Client: The target is a nucleotidyltransferase domain-containing protein from uncultured Fretibacterium sp.

Target sequence: MKKLWDDPSDTLGAGGVPMIMEKNPMGSDTSRKAIGEFVRRLRGAEGDNLLRVVLFGSLARGEAREDSDVDVFVLLKEYDRTGAEKAAIKDRIFAIASAVEDLNDRKVYISPLIRSEATYMKNRRASMIYYDIADEGILLYEKDA

Starting minibinder: MSYRDFSPAELDELERQAHHLSGRDRERFLEIIRRLRNGEPVSDLDIEFYLYKLQRAIARERQ

In silico complex, binder last:
């Protein structure tokens, strides 16, 4: 099965007016590597708790600049049943993001947005970010897909 | 940390800091500030995420 994040030329509009996407200074090289490593480590750390990972923001829109963040939506089965659980999971995921940034000499910045499935479903019509994810999001991982 | 109760002075400082963000991130952040000033509904998700992005942008400038 093709990896969706390894074939960016197929995810952009190409009709009669081609998008200019063949050159990106934030680089399919650096960002792609960092995204792959982040997802890999996240799957290891969260296991069956990880439901979906979606790229959004300027990278997903093809508008990234050299200093653009990698905005990543992380959907979990359970996240915020207690304050202690929420804090522990958040710290773990942000530590993974920081470790991946370090591996790339801090030339890539990862901005995780973490939600439980229940909270996402409850509030998805009330957030500008959820509209952005629905409109432009690129699926990086889905459990049992 | 409360996402609901920014003082006017805090909102003024956040608005000034918006220049650390660019493009749609800046536009979204300024819209959040506008809604907070006017008592309009704003999702806690939107506030949390863009405050985080702002802090990261500021930290990068200090490096």

Consultant: The structures and binding effects here are all model predictions, so experiments might show something different.

Client: Is L45F/D46N/F49L tolerated without loss of affinity?

Consultant: No, predicted affinity falls sharply, so the starting design stays. In its third helix, Leu45 rests against target Leu113, Arg115 and Tyr130, Phe49 fills a patch including target Phe56 and Ile129, and Asp46 hydrogen-bonds to the backbone of target Met128 and Ile129. The mutant has no reliable docked position, and no single swap can be blamed.

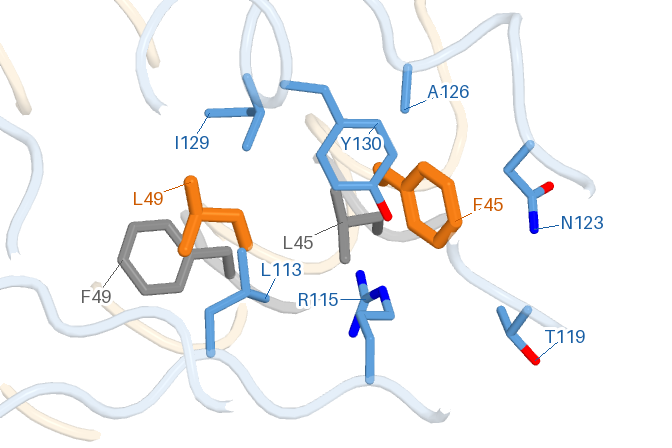
L45F and F49L near target Leu113, Arg115, Ile129 and Tyr130, with old side chains gray, new ones orange and target residues blue. In every panel, a dashed line is a polar contact in that particular model; the discussion ignores those that don't recur across predictions.

Client: In the model, does E31D/K53L/Q63K tighten or loosen the complex?

Consultant: Neither; the modelled complex is about as tight, and the swaps are not kept. Leucine gives up the salt bridges from binder Lys53 to target Asp69 and Asp71, while positions 31 and 63 hardly reach the target. A new bridge from binder Asp25 to target Arg61 may compensate.

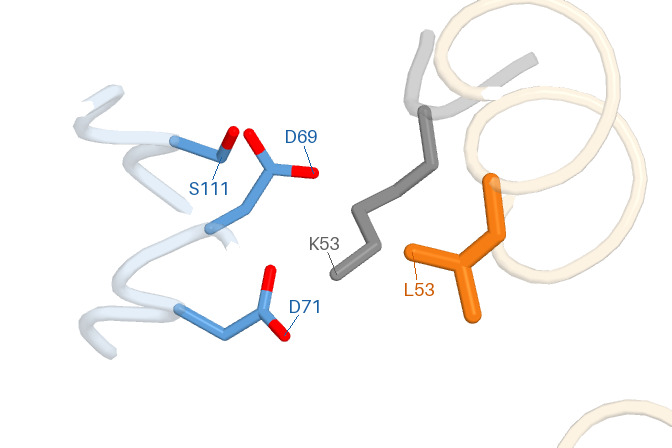
K53L beside target Asp69, Asp71 and Ser111.

Client: Is D44Y/L45I/E48W harmful or helpful to the complex?

Consultant: Roughly neutral in the prediction, so it is set aside. Binder Ile45 keeps leucine's partners, and Tyr44 only grazes target Arg115. Position 48 trades a salt bridge with that arginine for packing against target Leu113, plausibly an even exchange.

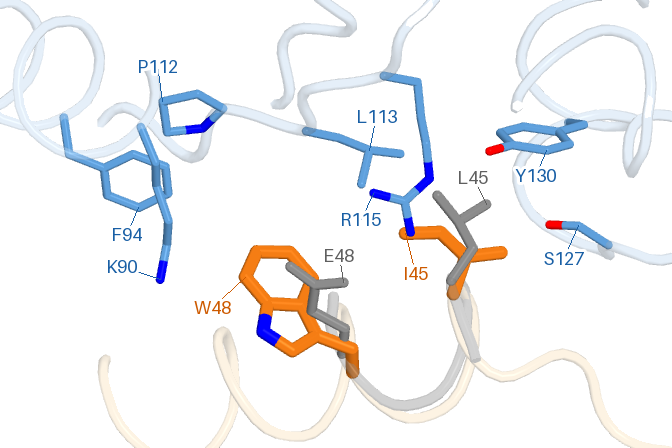
L45I and E48W with target Phe94, Leu113, Arg115 and Tyr130.

Client: Does R28A/E48M/R60K weaken or strengthen the binder's grip?

Consultant: It weakens the predicted grip. Two salt bridges disappear, binder Arg28 to target Asp132 and binder Glu48 to target Arg115, and packing around target Met128 thins. Binder Lys60 keeps arginine's partners, so the other two swaps are likelier causes.

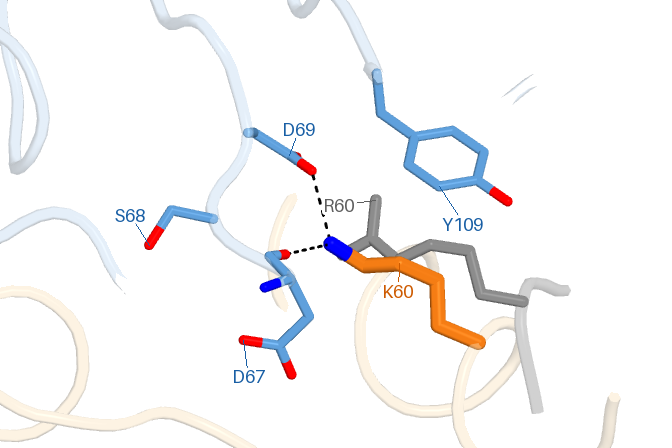
R60K near target Asp67, Asp69 and Tyr109.

Client: Does affinity hold up with L45Y/E48Q/F49M?

Consultant: No, the predicted loss is large. The swaps enlarge binder Leu45, remove the charge Glu48 offers target Arg115, and replace the Phe49 ring with a flexible chain. The model cannot place this mutant with confidence, so disrupted hydrophobic packing is only a guess.

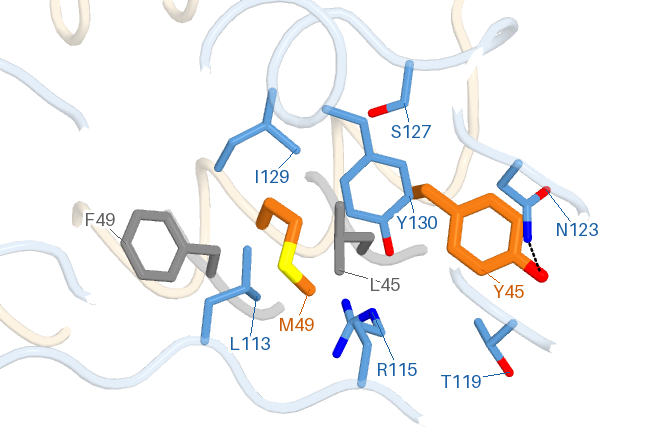
F49M and L45Y with target Leu113, Arg115, Ile129 and Tyr130.

Client: Does K53H tighten or loosen the modelled complex?

Consultant: It tightens the modelled complex, making this the best design so far. Binder Lys53 bridges to target Asp69 and Asp71; histidine still lies against the first and hydrogen-bonds to the second. Binder Arg56 now gains a salt bridge to target Asp69, and binder Asp25 one to target Arg61. The shorter, mostly neutral side chain may let its neighbours pair better with this acidic stretch.

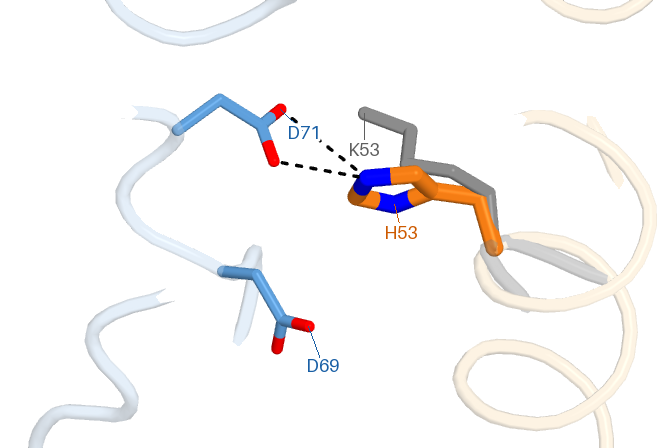
K53H beside target Asp69 and Asp71, with the old binder laid onto the new pose.

Client: With His53 carried forward, does R24L/R35Q/D46Q help or harm?

Consultant: It is predicted to be very harmful. Leucine cannot make binder Arg24's salt bridges to target Asp132 and Glu136, and glutamine may be too long to meet the target backbone as binder Asp46 does. Binder Arg35 only brushes target Met128. No dependable pose emerges to separate these effects.

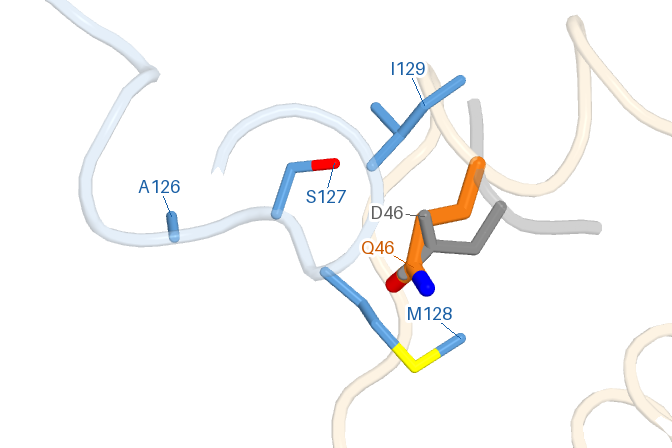
D46Q with target Ala126, Ser127, Met128 and Ile129.

Client: Is the grip stronger or weaker with L45Q?

Consultant: Weaker, by prediction. Binder Leu45 sits against target Leu113, Ile129 and Tyr130. Glutamine hydrogen-bonds to target Arg115 and Tyr130 but leaves the two aliphatic partners, and binder Tyr50 also loses target Ile129. New hydrogen bonds apparently do not repay the lost hydrophobic packing.

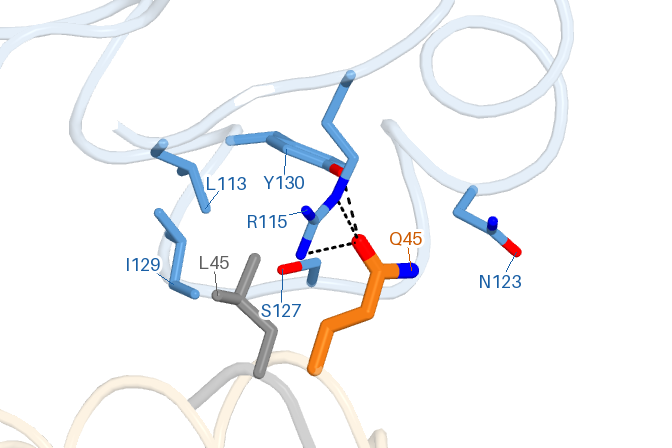
L45Q among target Leu113, Arg115, Ile129 and Tyr130.

Client: Can the binder take Y52V/R56V/R60A without losing affinity?

Consultant: No, computed affinity drops. All three original residues reach from the third helix to target Asp69, Tyr52 by a hydrogen bond and the arginines by salt bridges. The small nonpolar replacements make none of these bonds, which probably leaves that carboxylate short of partners.

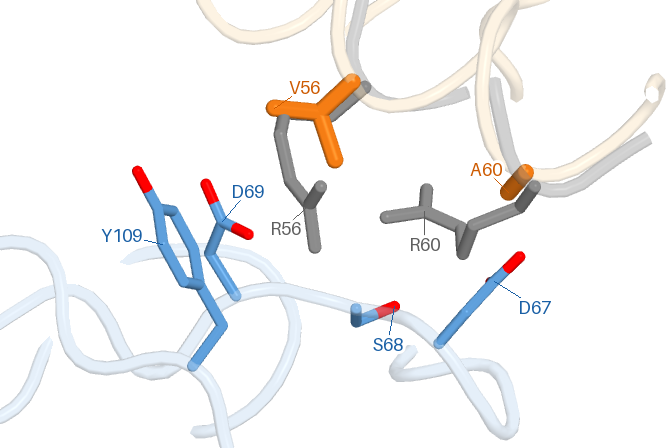
R60A and R56V near target Asp67, Asp69 and Tyr109.

Client: Is the modelled complex tighter or looser with R56H?

Consultant: Neither; it is computed to be about the same, and binder Arg56 stays. Histidine loses the packing against target Tyr109 but replaces the salt bridge to target Asp69 with a hydrogen bond. A polar partner may be enough here.

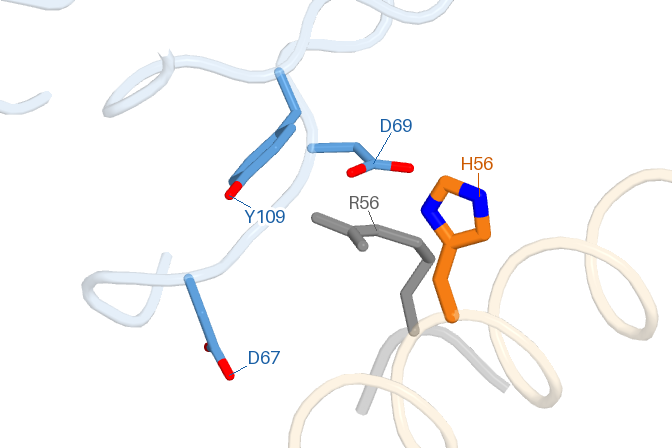
R56H with target Asp67, Asp69 and Tyr109.

Client: Is S22H/R24K/P41F harmful or helpful?

Consultant: Helpful in the model, and it becomes the best design so far. Two binder loop positions gain packing, His22 against target Arg65 and Phe41 against target Ala126. In the second helix, Lys24 keeps the bridges to target Asp132 and Glu136 and adds a backbone hydrogen bond to target Glu63, with less apparent repulsion from target Arg61. Any of the three could contribute.

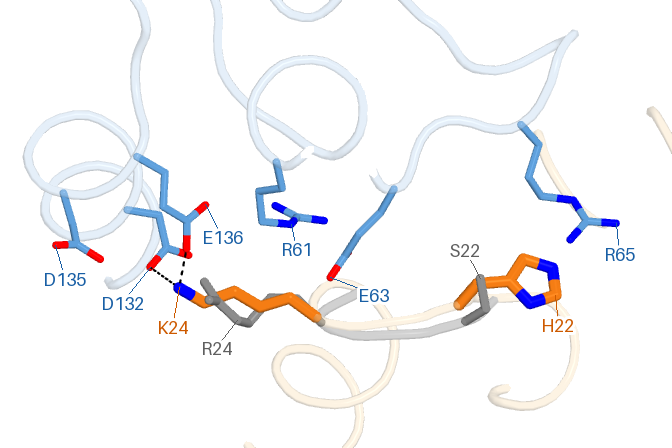
R24K and S22H with target Arg61, Glu63, Arg65, Asp132 and Glu136.

Client: On that design, does H53K weaken or strengthen the grip?

Consultant: It weakens the expected grip. Lysine regains its salt bridges to target Asp69 and Asp71, but binder Arg56 loses its own to Asp69, and binder Asp25 sits near the like-charged target Asp71. The cost seems to lie in the surrounding charge network.

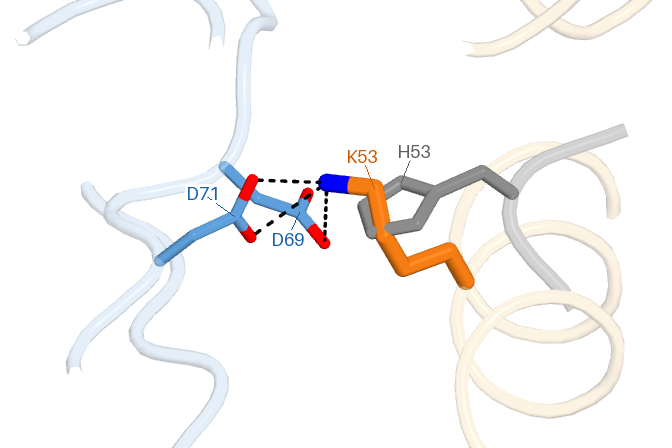
H53K beside target Asp69 and Asp71.

Client: Is M1Q/H20Y/H53K tolerated with affinity intact?

Consultant: No, predicted affinity is lost. Binder positions 1 and 20 make no lasting target contact before or after. With Lys53, binder Arg56 again loses its bridge to target Asp69, so the simplest reading is a repeat of the single swap.

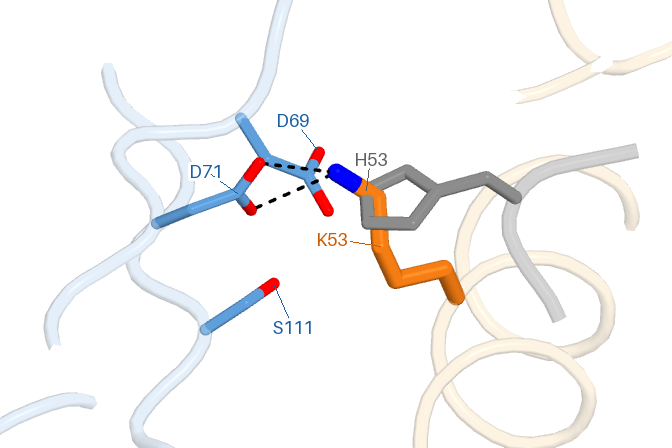
H53K with target Asp69, Asp71 and Ser111.

Client: In the model, does D46P tighten or loosen the complex?

Consultant: It loosens the modelled complex greatly. Proline still touches target Met128 and Ile129 but cannot make aspartate's hydrogen bonds to their backbone. Nearby, binder Phe41 loses target Ala126, and binder Ser43 its hydrogen bond to target Ser127. This suggests Asp46 anchors the region, though proline may also distort the helix.

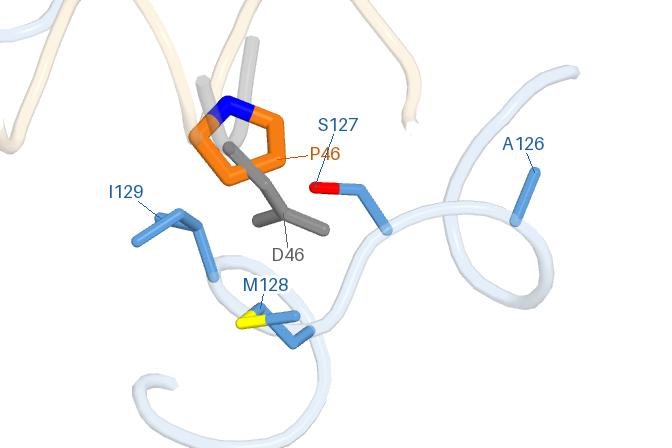
D46P against target Ala126, Ser127, Met128 and Ile129.

Client: Does R60K harm or help the complex?

Consultant: Neither; it is predicted to be roughly neutral and is not kept. Lysine loses the salt bridge to target Asp67 but retains the hydrogen bond to its backbone and the bridge to target Asp69, apparently covering most of arginine's role.

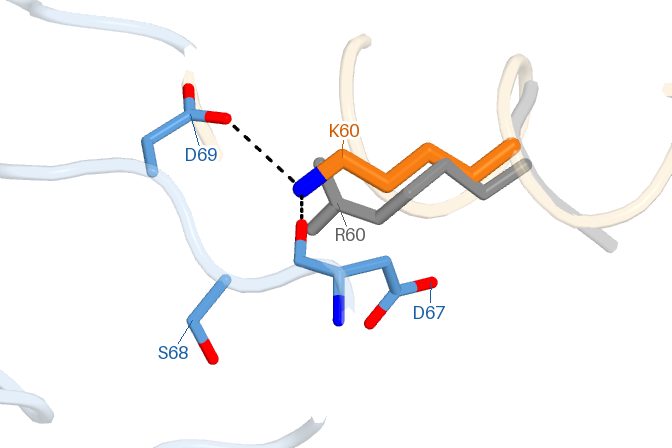
R60K beside target Asp67, Ser68 and Asp69.

Client: What does I32L/F49W/Y52H do to the grip?

Consultant: The predicted grip is essentially unchanged, so the best design so far stands. Binder Leu32 meets target Met128 as isoleucine does. Binder Trp49 keeps phenylalanine's partners and adds target Ser111 and Leu113, while position 52 loses its hydrogen bond to target Tyr109. A larger ring seems to fit, at least in this combination.

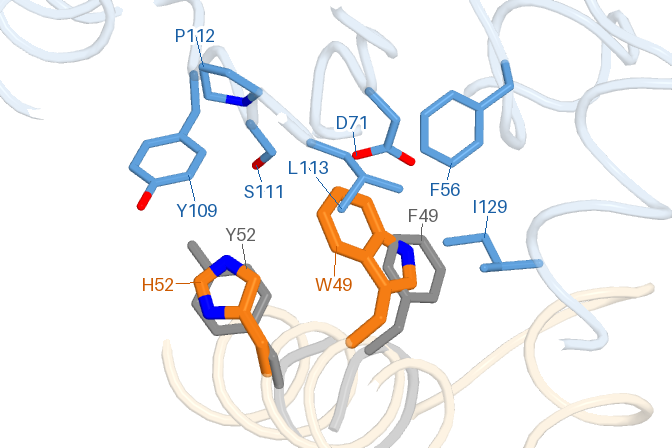
F49W and Y52H with target Phe56, Tyr109, Ser111, Leu113 and Ile129.

Client: Is H22W tolerated without loss of affinity?

Consultant: Yes, with computed affinity about the same, and binder His22 stays. Either ring lies against target Arg65, so the extra bulk appears to add little.

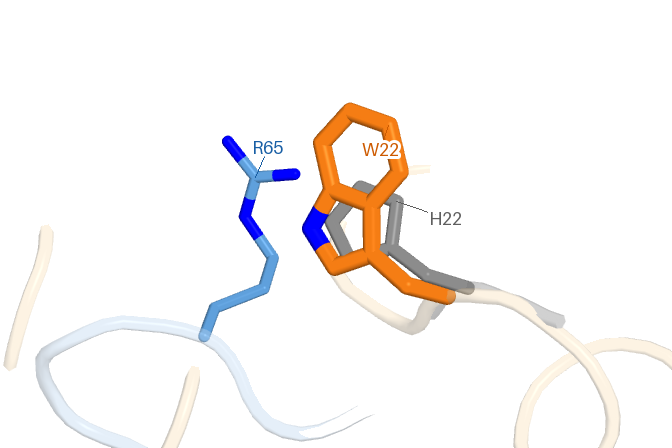
H22W beside target Arg65.

Client: Does Y52A/H53K/R60L make the modelled complex tighter or looser?

Consultant: Tighter in the model, giving a new best design so far. Binder Ala52 drops the hydrogen bond to target Tyr109, and Leu60 gives up its polar bonds while still resting on target Asp67. Lys53 bridges to target Asp69 and Asp71, and this time binder Arg56 keeps its bridge too. Removing Arg60 may ease competition among positive side chains, but the contacts alone do not explain the gain, and neither companion swap is tested singly.

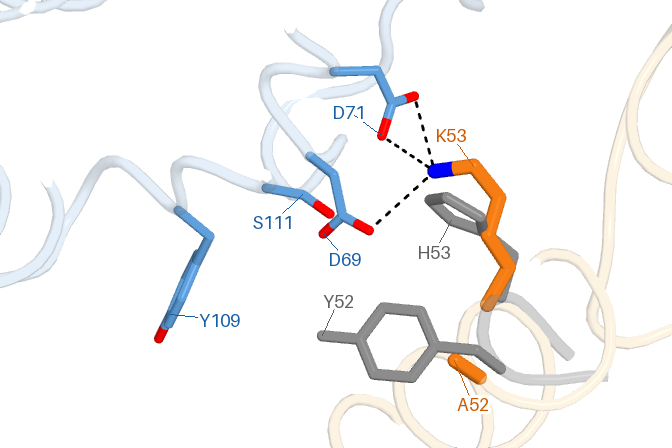
H53K and Y52A with target Asp69, Asp71, Tyr109 and Ser111.

Client: From there, is D25R/L45F/L60F harmful or helpful?

Consultant: Very harmful, the model predicts. Binder position 25 abandons target Arg61 for Asp69 and Asp71, which binder Lys53 already serves. Binder Phe45 keeps target Arg115 but loses Ile129 and Tyr130, while Phe60 meets target Asp67 as leucine does. Crowded positive charge, a poor fit at 45, or both could be responsible.

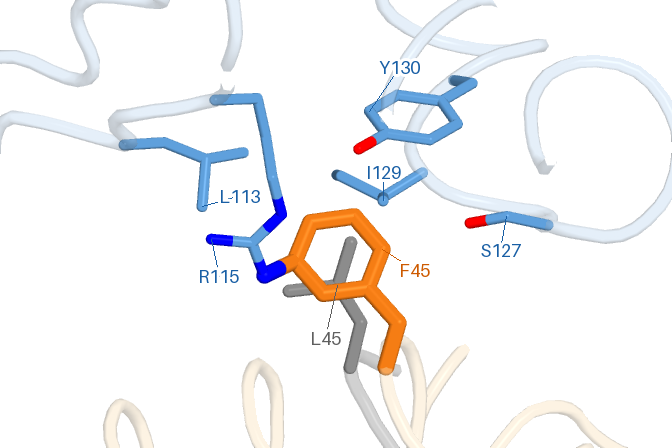
L45F near target Leu113, Arg115, Ile129 and Tyr130.

Client: Which design comes out best overall?

Consultant: The one carrying S22H/R24K/P41F/Y52A/R60L, with position 53 back to its original lysine. It is predicted to bind far better than the start, with a confidently modelled interface.

Final sequence: MSYRDFSPAELDELERQAHHLHGKDRERFLEIIRRLRNGEFVSDLDIEFYLAKLQRAIALERQ

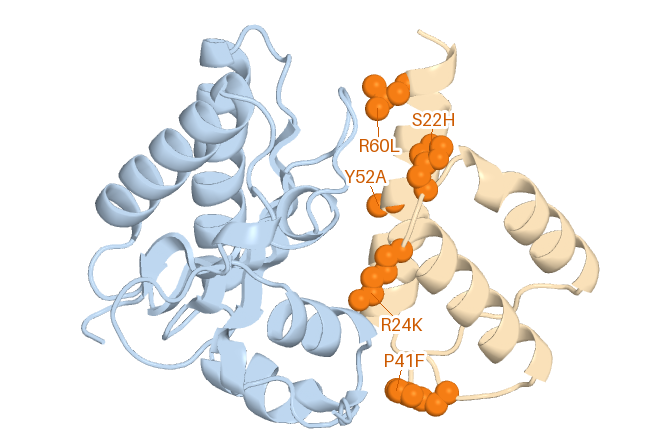
The whole final complex, with the target pale blue, the binder pale orange and side chains that differ from the start as orange spheres.

Client: What does this target want from a binder?

Consultant: The predictions favor a hydrophobic core with a polar anchor. On the binder, that means aspartate at 46 to meet the backbone of target Met128 and Ile129, leucine or isoleucine at 45 against target Tyr130, and an aromatic ring at 49 against target Phe56 and Ile129. Around the core, they favor positive side chains at 24 and 28 for target Asp132 and Glu136, and aspartate at 25 for target Arg61. Rings at 22 and 41 may extend the interface, though their gain comes in a combined mutant.

At target Asp69 and Asp71, they favor a balanced set of partners: binder Arg56 with His53 or, better, with Lys53 alongside Ala52 and Leu60. They argue against proline at 46, glutamine at 45, and stripping the polar groups from 52, 56 and 60 together. Aromatics at 45, amides at 46 and non-aromatic residues at 49 also look risky, although each appears only alongside other swaps.